Nanobody variants against a VOC domain-containing protein

The target is a VOC domain-containing protein from Bacilli.

Target sequence: MNQSFIDQVHYIRIPVRKLDKASMWYTDVLGFQLLSITHDPFAIMKVNEGPLLIILVPTTEETYAHFSVNGESAFCVGFTSPKLQEFHQHLSEQGVKVEEIKEDNGHAYFYFYDPDGNQLQVHW

Starting nanobody, numbered sequentially rather than by an antibody scheme: EVQLVESGGGLVQPGRSLTLSCAASGFTVIDWYMGWYRQAPGKQRELVAAILLTFTYYADSVKGRFTISRDNAKNSIYLQMNSLRPEDTALYYCAAKENGKLRRYWGQGTQVTVSS

Predicted starting complex, target first:
């Protein structure tokens, strides 16, 4: 028997403006696996072999999968990439808005943005 | 081995139509990210249209004029290009990528020239 009531985080949802454009970006640029959209106008994606699902939800409202702390943007979704430098170069070549790689106590990270301006973080 | 073979390019007058074809082998097109890219002289290669599962995508510059389609029995995709304009002149490439992977495979390209 599991010792806690919550087993794991099952999914997160990301608001997007145009589902077709965003779905192709996440699959084409990030390499996420598109699983299904057959029941509702949203896309369900898998990241590599991880258990967490990413769900894209279309909306016309100006809202994001990130928040603000004292007027500064704060990411909500972070990824790991063992090939961080290569991933940064890949995103730059694809025309993605990316920030410079920063280092913190032996780890590296950077921010990048999907087509709708959702702030995402990746580190290793 | 993944192979993509484009055909159907040519010289056409503005306002006319062309259909590009891409025959695929080494995988089943229904389960893969399939797309058409184009590259005009001196410009970067750009995505024109794509199909994955039930989704289709079109670049804004071709919406309403171009249609991507898939024929699973022939393991092929097509690009129907209507109302062609001189700015559509480019080398058109078929591309394929396994769903969930980043490696992209390319065909050799087929030239489309729209000129009076």
């Amino acid at each position: 028997m599991n010792q806690s009531f919550i087993d794991q985080v099952h999914y997160i949802r990301i608001p997007v403006r145009k589902l077709d454009k965003a779905s192709m970006w996440y699959t084409d640029v990030l390499g996420f696996q598109l699983l299904s959209i057959t029941h509702d106008p949203f896309a369900i994606m898998k990241v590599n072999e991880g258990p967490l699902l990413i769900i894209l939800v279309p909306t016309t409202e100006e809202t994001y999968a990130h928040f603000s702390v004292n007027g500064e943007s704060a990411f909500c979704v972070g990824f790991t990439s063992p090939k961080l430098q290569e991933f940064h170069q890949h995103l730059s070549e694809q025309g993605v808005k990316v920030e410079e790689i920063k280092e913190d106590n032996g780890h590296a990270y950077f921010y990048f943005y999907d087509p709708d301006g959702n702030q995402l973080q990746v580190h290793w | 081995e993944v192979q993509l073979v484009e055909s159907g390019g040519g010289l056409v007058q503005p306002g006319r139509s062309l259909t590009l074809s891409c025959a695929a082998s080494g995988f089943t097109v229904i389960d893969w990210y399939m797309g058409w890219y184009r590259q005009a002289p001196g410009k970067q290669r750009e995505l024109v249209a794509a199909i994955l599962l039930t989704f289709t995508y079109y670049a804004d510059s071709v919406k309403g004029r171009f249609t991507i389609s898939r024929d699973n029995a022939k393991n092929s995709i097509y690009l129907q290009m209507n109302s062609l304009r001189p700015e559509d002149t480019a080398l058109y490439y078929c591309a394929a990528k396994e769903n969930g992977k980043l490696r992209r495979y390319w065909g050799q390209g087929t030239q489309v020239t729209v000129s009076s």

All structures and changes in binding described here are computed predictions, not measurements.

Round 1 makes Asn99Asp in the nanobody's CDR3, and predicted affinity decreases. The mutation turns a neutral amide into a negative charge, but neither version can be placed reliably on the target, so no contact explains the loss. The starting design remains the template, the best design so far, on which each round builds.

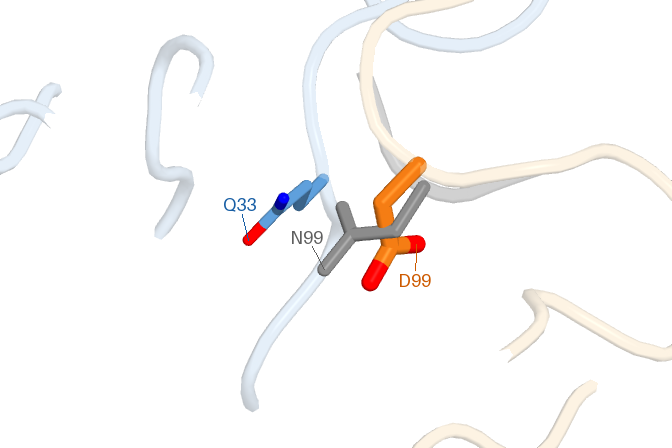
Asn99Asp near target Gln33, with the old binder laid onto the new pose, the old side chain in gray, the new one in orange and the target in blue. In every panel, a dashed line is a polar contact in that particular model; the text counts only contacts that most of the models share.

Round 2 tries Leu52His in CDR2, for a predicted loss. Histidine is more polar than leucine, but with the binding mode still uncertain, the cause cannot be traced. Leu52 stays.

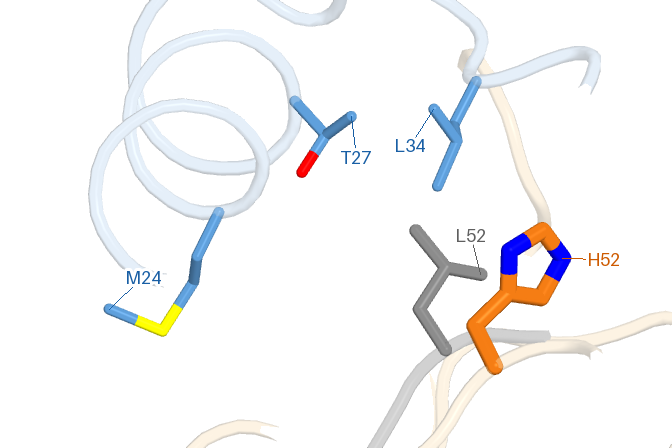
Leu52His with target Met24, Thr27 and Leu34.

In round 3, Thr56Ala in CDR2 comes with Gly100Tyr in CDR3, and predicted affinity falls. There is again no dependable model of the complex, and either mutation could be responsible. Neither is kept.

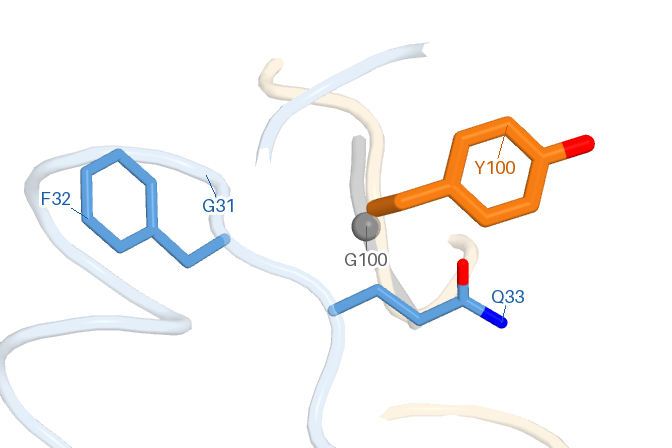
Gly100Tyr beside target Gly31, Phe32 and Gln33.

Round 4 makes Phe55Leu in CDR2, and predicted affinity increases sharply. The nanobody now takes a well-defined position, with its Leu55 resting against Asp20 and Ser23 on a target helix and Leu34 on a target strand. Both side chains are hydrophobic, so the likely difference is shape: leucine seems to fit between helix and strand where a rigid aromatic ring does not. This variant becomes the template.

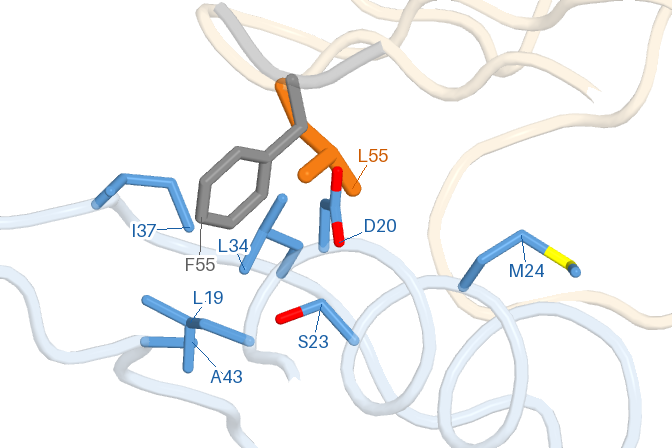
Phe55Leu among target residues including Asp20, Ser23, Met24, Leu34 and Ile37.

Round 5, Leu102Lys in CDR3, brings a large predicted loss. In the template, Leu102 lies against target Gly31, whose lack of a side chain lets a nonpolar group approach the backbone. With lysine, the complex is no longer modelled with confidence, perhaps because a charge is costly to shield from water there. Leu102 is retained.

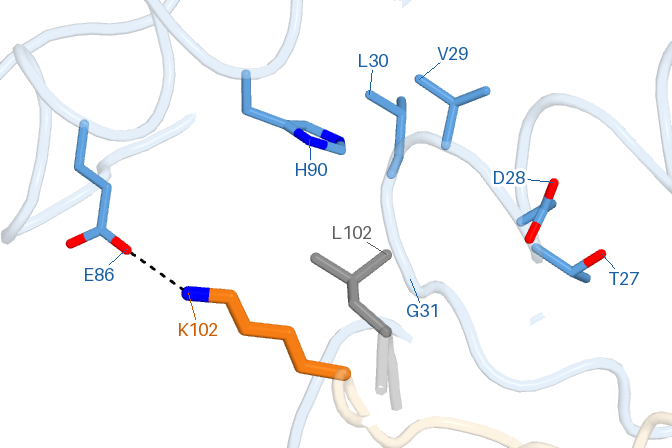
Leu102Lys with target Thr27 through Gly31, Glu86 and His90.

With Leu53Asp in CDR2, round 6 lowers predicted affinity. Leu53 covers Leu34 and Leu35 on the target strand, whereas aspartate only grazes Leu34. A carboxylate is a poor partner for two leucines, and a new contact between binder Leu52 and target Met24 apparently fails to compensate. The template is unchanged.

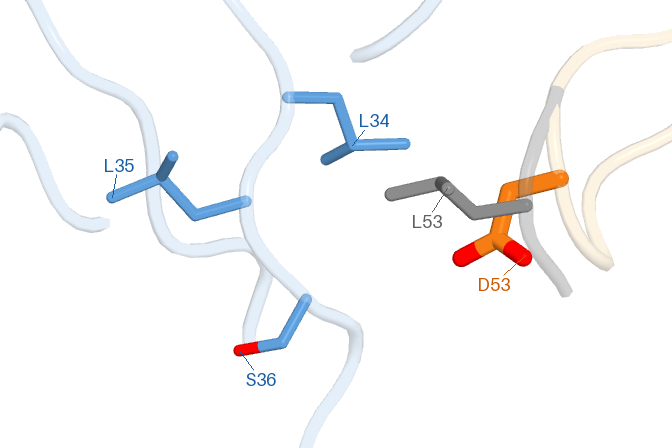
Leu53Asp beside target Leu34, Leu35 and Ser36.

Round 7 pairs Leu52Ile with Leu55Phe, and predicted affinity falls steeply. Beforehand, Leu52 meets target Thr27 and Leu34, and Leu55 meets target Asp20, Ser23 and Leu34; afterward, the nanobody has no reliable placement. Round 4 makes the returning phenylalanine the likely cause, while the effect of isoleucine remains unknown. Both leucines stay.

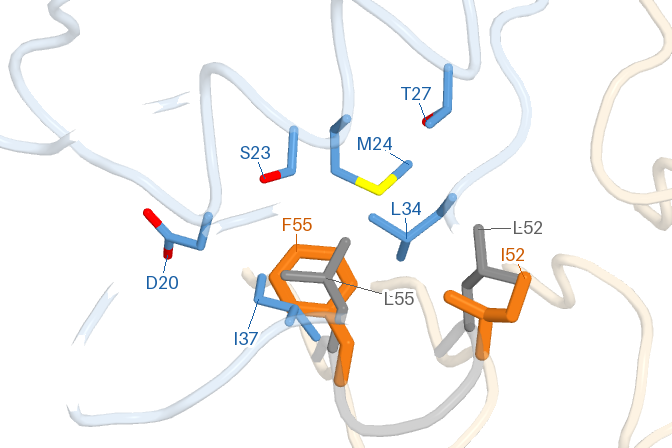
Leu52Ile and Leu55Phe with target Asp20, Ser23, Met24, Thr27, Leu34 and Ile37.

Round 8 tests Leu53Tyr, and the result is a predicted loss. Tyrosine keeps the contact with target Leu34 but gives up Leu35, and binder Leu55 also loses its hold on target Leu34. The larger ring may sit awkwardly on the strand and shift the rest of the loop. The mutation is dropped.

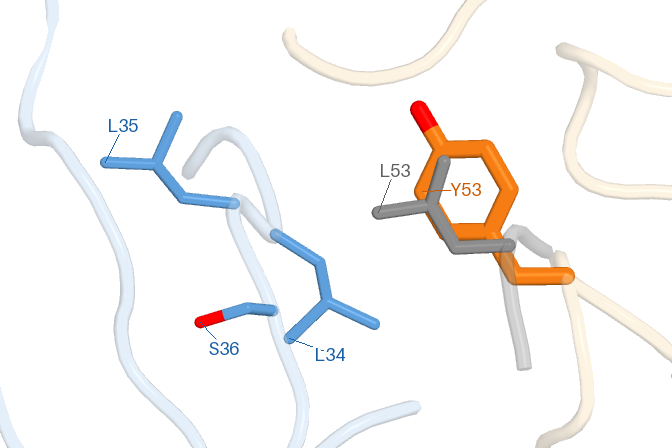
Leu53Tyr next to target Leu34, Leu35 and Ser36.

In round 9, Thr56Lys and Leu102Thr together decrease predicted affinity. Binder position 56 only brushes target Asp20 with either side chain. At position 102, leucine's close fit against target Gly31 gives way to glancing contact with target Leu30 and Gly31. That points toward the shorter, more polar threonine, although the two mutations are not separated. Neither is carried forward.

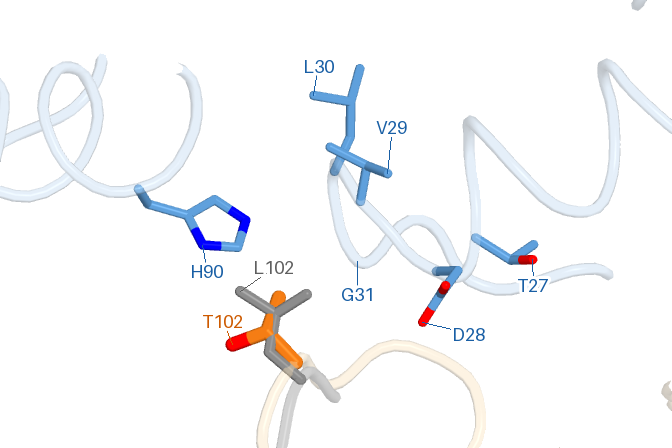
Leu102Thr with target Thr27 through Gly31 and His90.

Round 10 combines Ile30Lys and Tyr33Arg in CDR1, and predicted affinity rises. Binder position 30 has no consistent contact with the target before or after. Tyr33 leans on Met24 and Asp28 of the target helix, and arginine trades that packing for a salt bridge to Asp28. Giving this acid a positive partner is the plausible source of the gain, though this round alone cannot assign the credit. Both mutations enter the template.

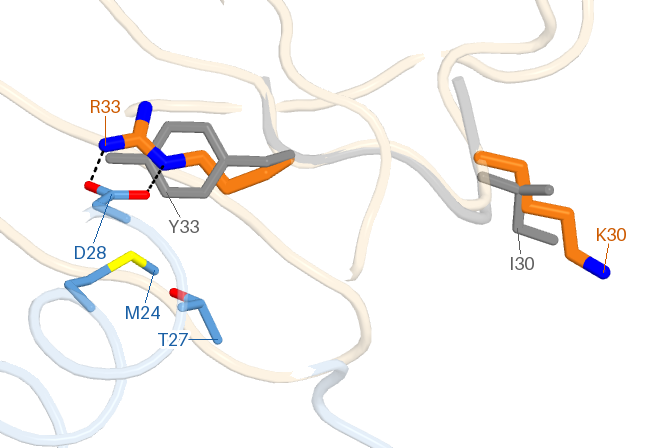
Ile30Lys and Tyr33Arg with target Met24, Thr27 and Asp28.

Round 11 introduces Thr28Pro in CDR1 and Leu55Ala, leaving predicted affinity about level. Binder position 28 does not engage the target in either form. Leu55 by now spans target Asp20, Ser23, Met24, Leu34 and Ile37, of which alanine keeps only Ile37. Elsewhere, binder Arg33 gains a hydrogen bond to target Thr27, binder Leu47 meets target Met24, and binder Lys97 forms a salt bridge with target Asp28. The interface may resettle enough to offset the lost packing. The template stays as it is.

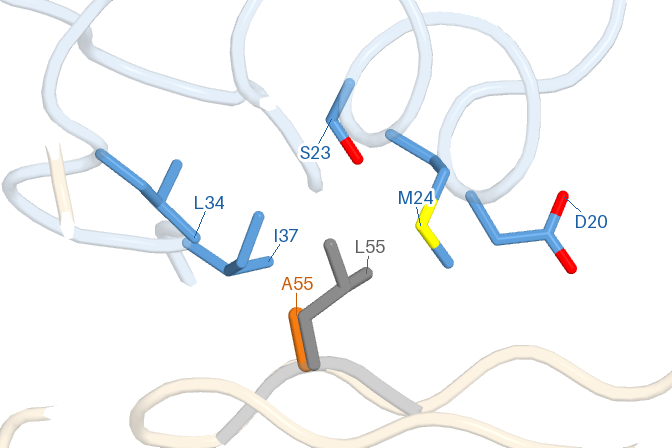
Leu55Ala among target Asp20, Ser23, Met24, Leu34 and Ile37.

Ala50Asp in CDR2 and Gly100Tyr, in round 12, produce a large predicted loss. In the template, Ala50 sits against target Met24, and Gly100 skims target Gly31, Phe32 and Gln33. The variant has no well-defined binding mode. A charge pressed against methionine could be responsible, as could a bulky ring where the loop passes close to the target. Both are discarded.

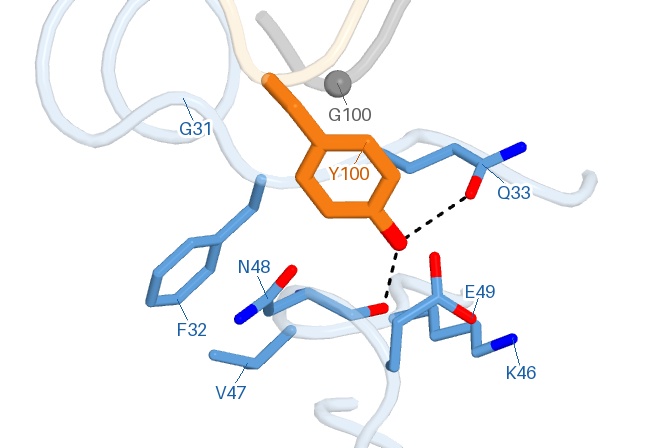
Gly100Tyr with target Gly31 through Gln33 and Lys46 through Glu49.

Round 13 makes Arg104Lys in CDR3, for a predicted gain. Arg104 forms a salt bridge with target Asp28, whereas lysine makes no lasting contact, so the contacts do not explain the result. One possibility is that a second arginine adds little once binder Arg33 pairs with the same acid. Lys104 joins the template.

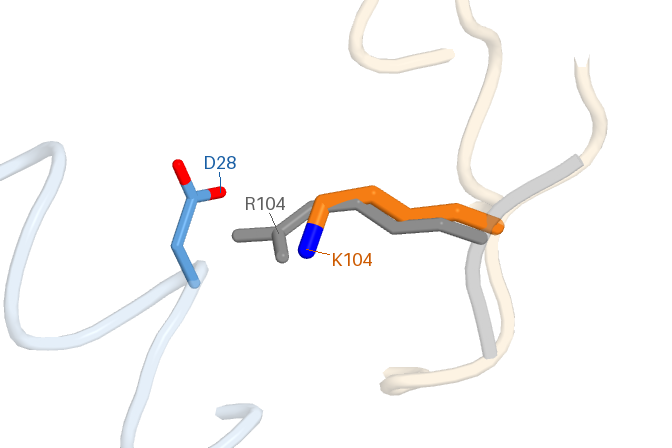
Arg104Lys and target Asp28.

In round 14, Leu55Arg sends predicted affinity down sharply. Arginine forms a salt bridge with target Asp20 and still reaches Ile37, but it gives up leucine's packing against target Ser23, Met24 and Leu34. Binder Leu53 also comes away from target Leu35. Since alanine is tolerated in round 11, lost packing is probably only part of the reason: arginine, like phenylalanine, may be too large for this spot. Leu55 is retained.

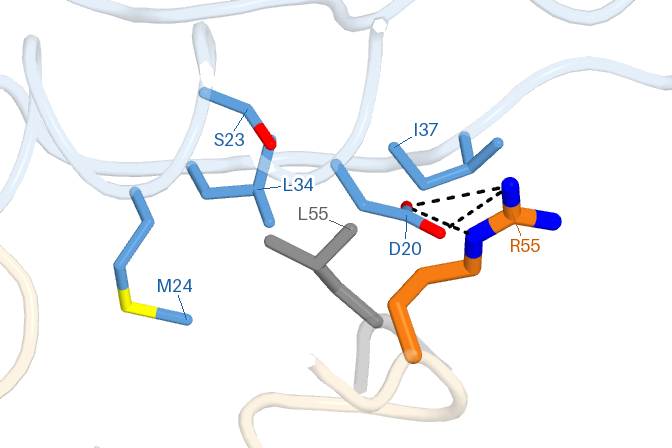
Leu55Arg with target Asp20, Ser23, Met24, Leu34 and Ile37.

Round 15 joins Arg33Tyr to Thr54Asp in CDR2, and predicted affinity decreases. Tyrosine rests on target Met24 in place of arginine's salt bridge to target Asp28, which binder Lys104 takes over. Binder Lys97 and Leu102 lose their packing against target Asp28 and Val29, respectively, and position 54 loses its faint contact with target Ile37. Either mutation could contribute, and neither is kept.

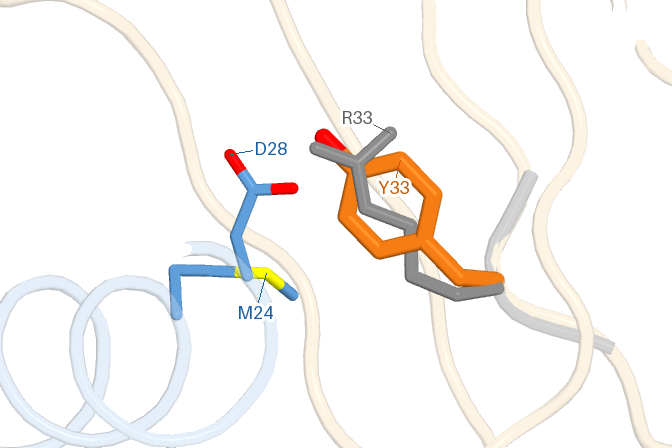
Arg33Tyr beside target Met24 and Asp28.

Round 16 brings Leu53Thr together with Lys101Thr in CDR3, at a large predicted loss. Binder position 101 lightly touches target Thr27 and Gly31 either way. Thr53, however, only grazes target Leu34 and no longer reaches Leu35, which makes it the likelier cause. A new salt bridge from binder Lys97 to target Asp28 and a contact from binder Leu102 to target His90 do not make up the difference. The template stands.

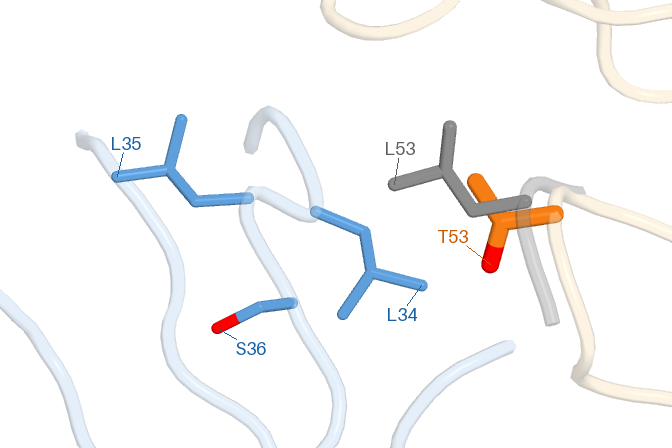
Leu53Thr alongside target Leu34, Leu35 and Ser36.

In round 17, Arg33Tyr is paired with Arg103Glu in CDR3, and predicted affinity falls. Tyr33 again meets target Met24 while binder Lys104 takes up the salt bridge to target Asp28, and binder Leu52 gains contact with target Thr27. Position 103 has no stable contact in either form, though reversing its charge could matter at a distance. Together with rounds 10 and 15, this suggests that target Asp28 is better served from position 33 than from 104. Both mutations are set aside.

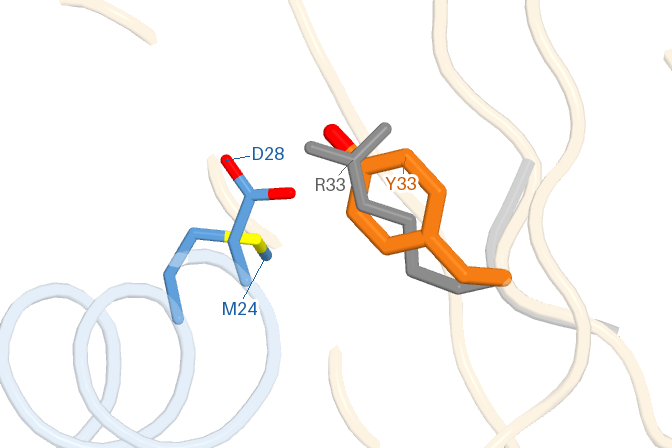
Arg33Tyr with target Met24 and Asp28.

Round 18 makes Leu52Ser, and predicted affinity decreases greatly. Leucine presses against target Leu34, which the small, polar serine scarcely reaches, and binder Leu55 loses contact with target Ser23. Leu52 probably both covers the hydrophobic strand and supports its neighbors in CDR2, and it stays in place.

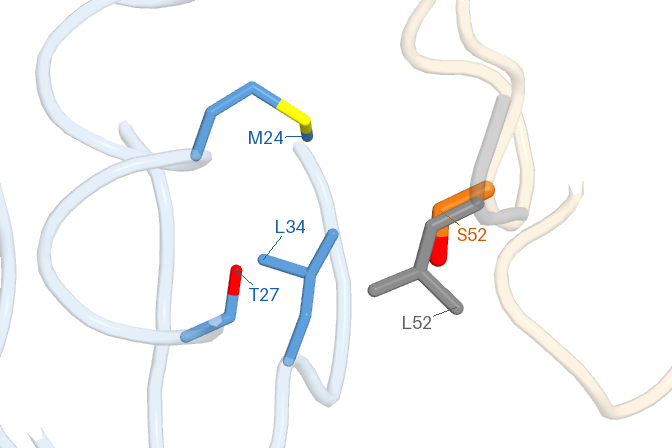
Leu52Ser near target Met24, Thr27 and Leu34.

The best design overall is the template from round 13. It carries Ile30Lys, Tyr33Arg, Phe55Leu and Arg104Lys, with a confidently modelled interface and a large predicted gain over the start.

Final sequence: EVQLVESGGGLVQPGRSLTLSCAASGFTVKDWRMGWYRQAPGKQRELVAAILLTLTYYADSVKGRFTISRDNAKNSIYLQMNSLRPEDTALYYCAAKENGKLRKYWGQGTQVTVSS

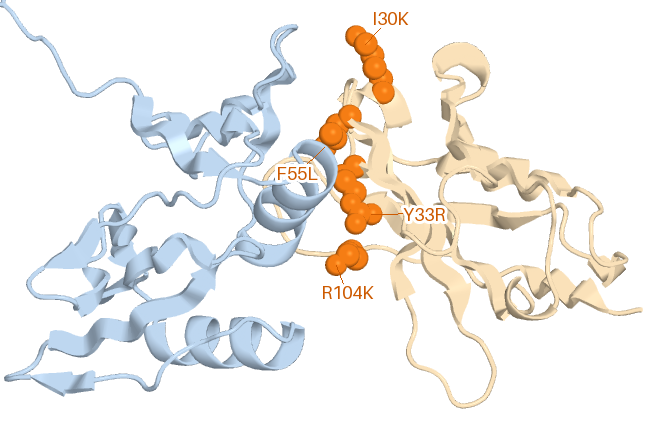
The whole final complex, with the target in pale blue, the nanobody in pale orange and the side chains that differ from the start as orange spheres.

Against this target, the predictions favor an aliphatic CDR2 surface laid across the helix and its neighboring strand. Binder Leu52 and Leu53 cover target Leu34, and Leu53 also reaches Leu35, a contact that every replacement tried there loses. Binder Leu55 spans the space from target Asp20, Ser23 and Met24 to Leu34 and Ile37. Leucine suits that position, and alanine appears tolerable. Binder Ala50 rests on target Met24, as does Tyr57, which also meets target Asp20 and Lys21 but is never varied.

Around this core, the predictions favor arginine at binder position 33 to pair with target Asp28, although that evidence always involves a second mutation. With Arg33 present, lysine is preferred to arginine at 104. In CDR3, nonpolar Leu102 lies against target Val29 and Gly31, while Lys97 and Asn99 form hydrogen bonds to the backbone of target Thr27 and Leu34, respectively. Framework Lys63 sits near target Lys18, a possible repulsion that remains untested.

The predictions argue against phenylalanine or arginine at binder position 55, polar or aromatic replacements at 52 and 53, lysine at 102, and the combination of Asp50 with Tyr100. They favor keeping the close fit of the binder's leucines, even where a replacement offers an extra salt bridge.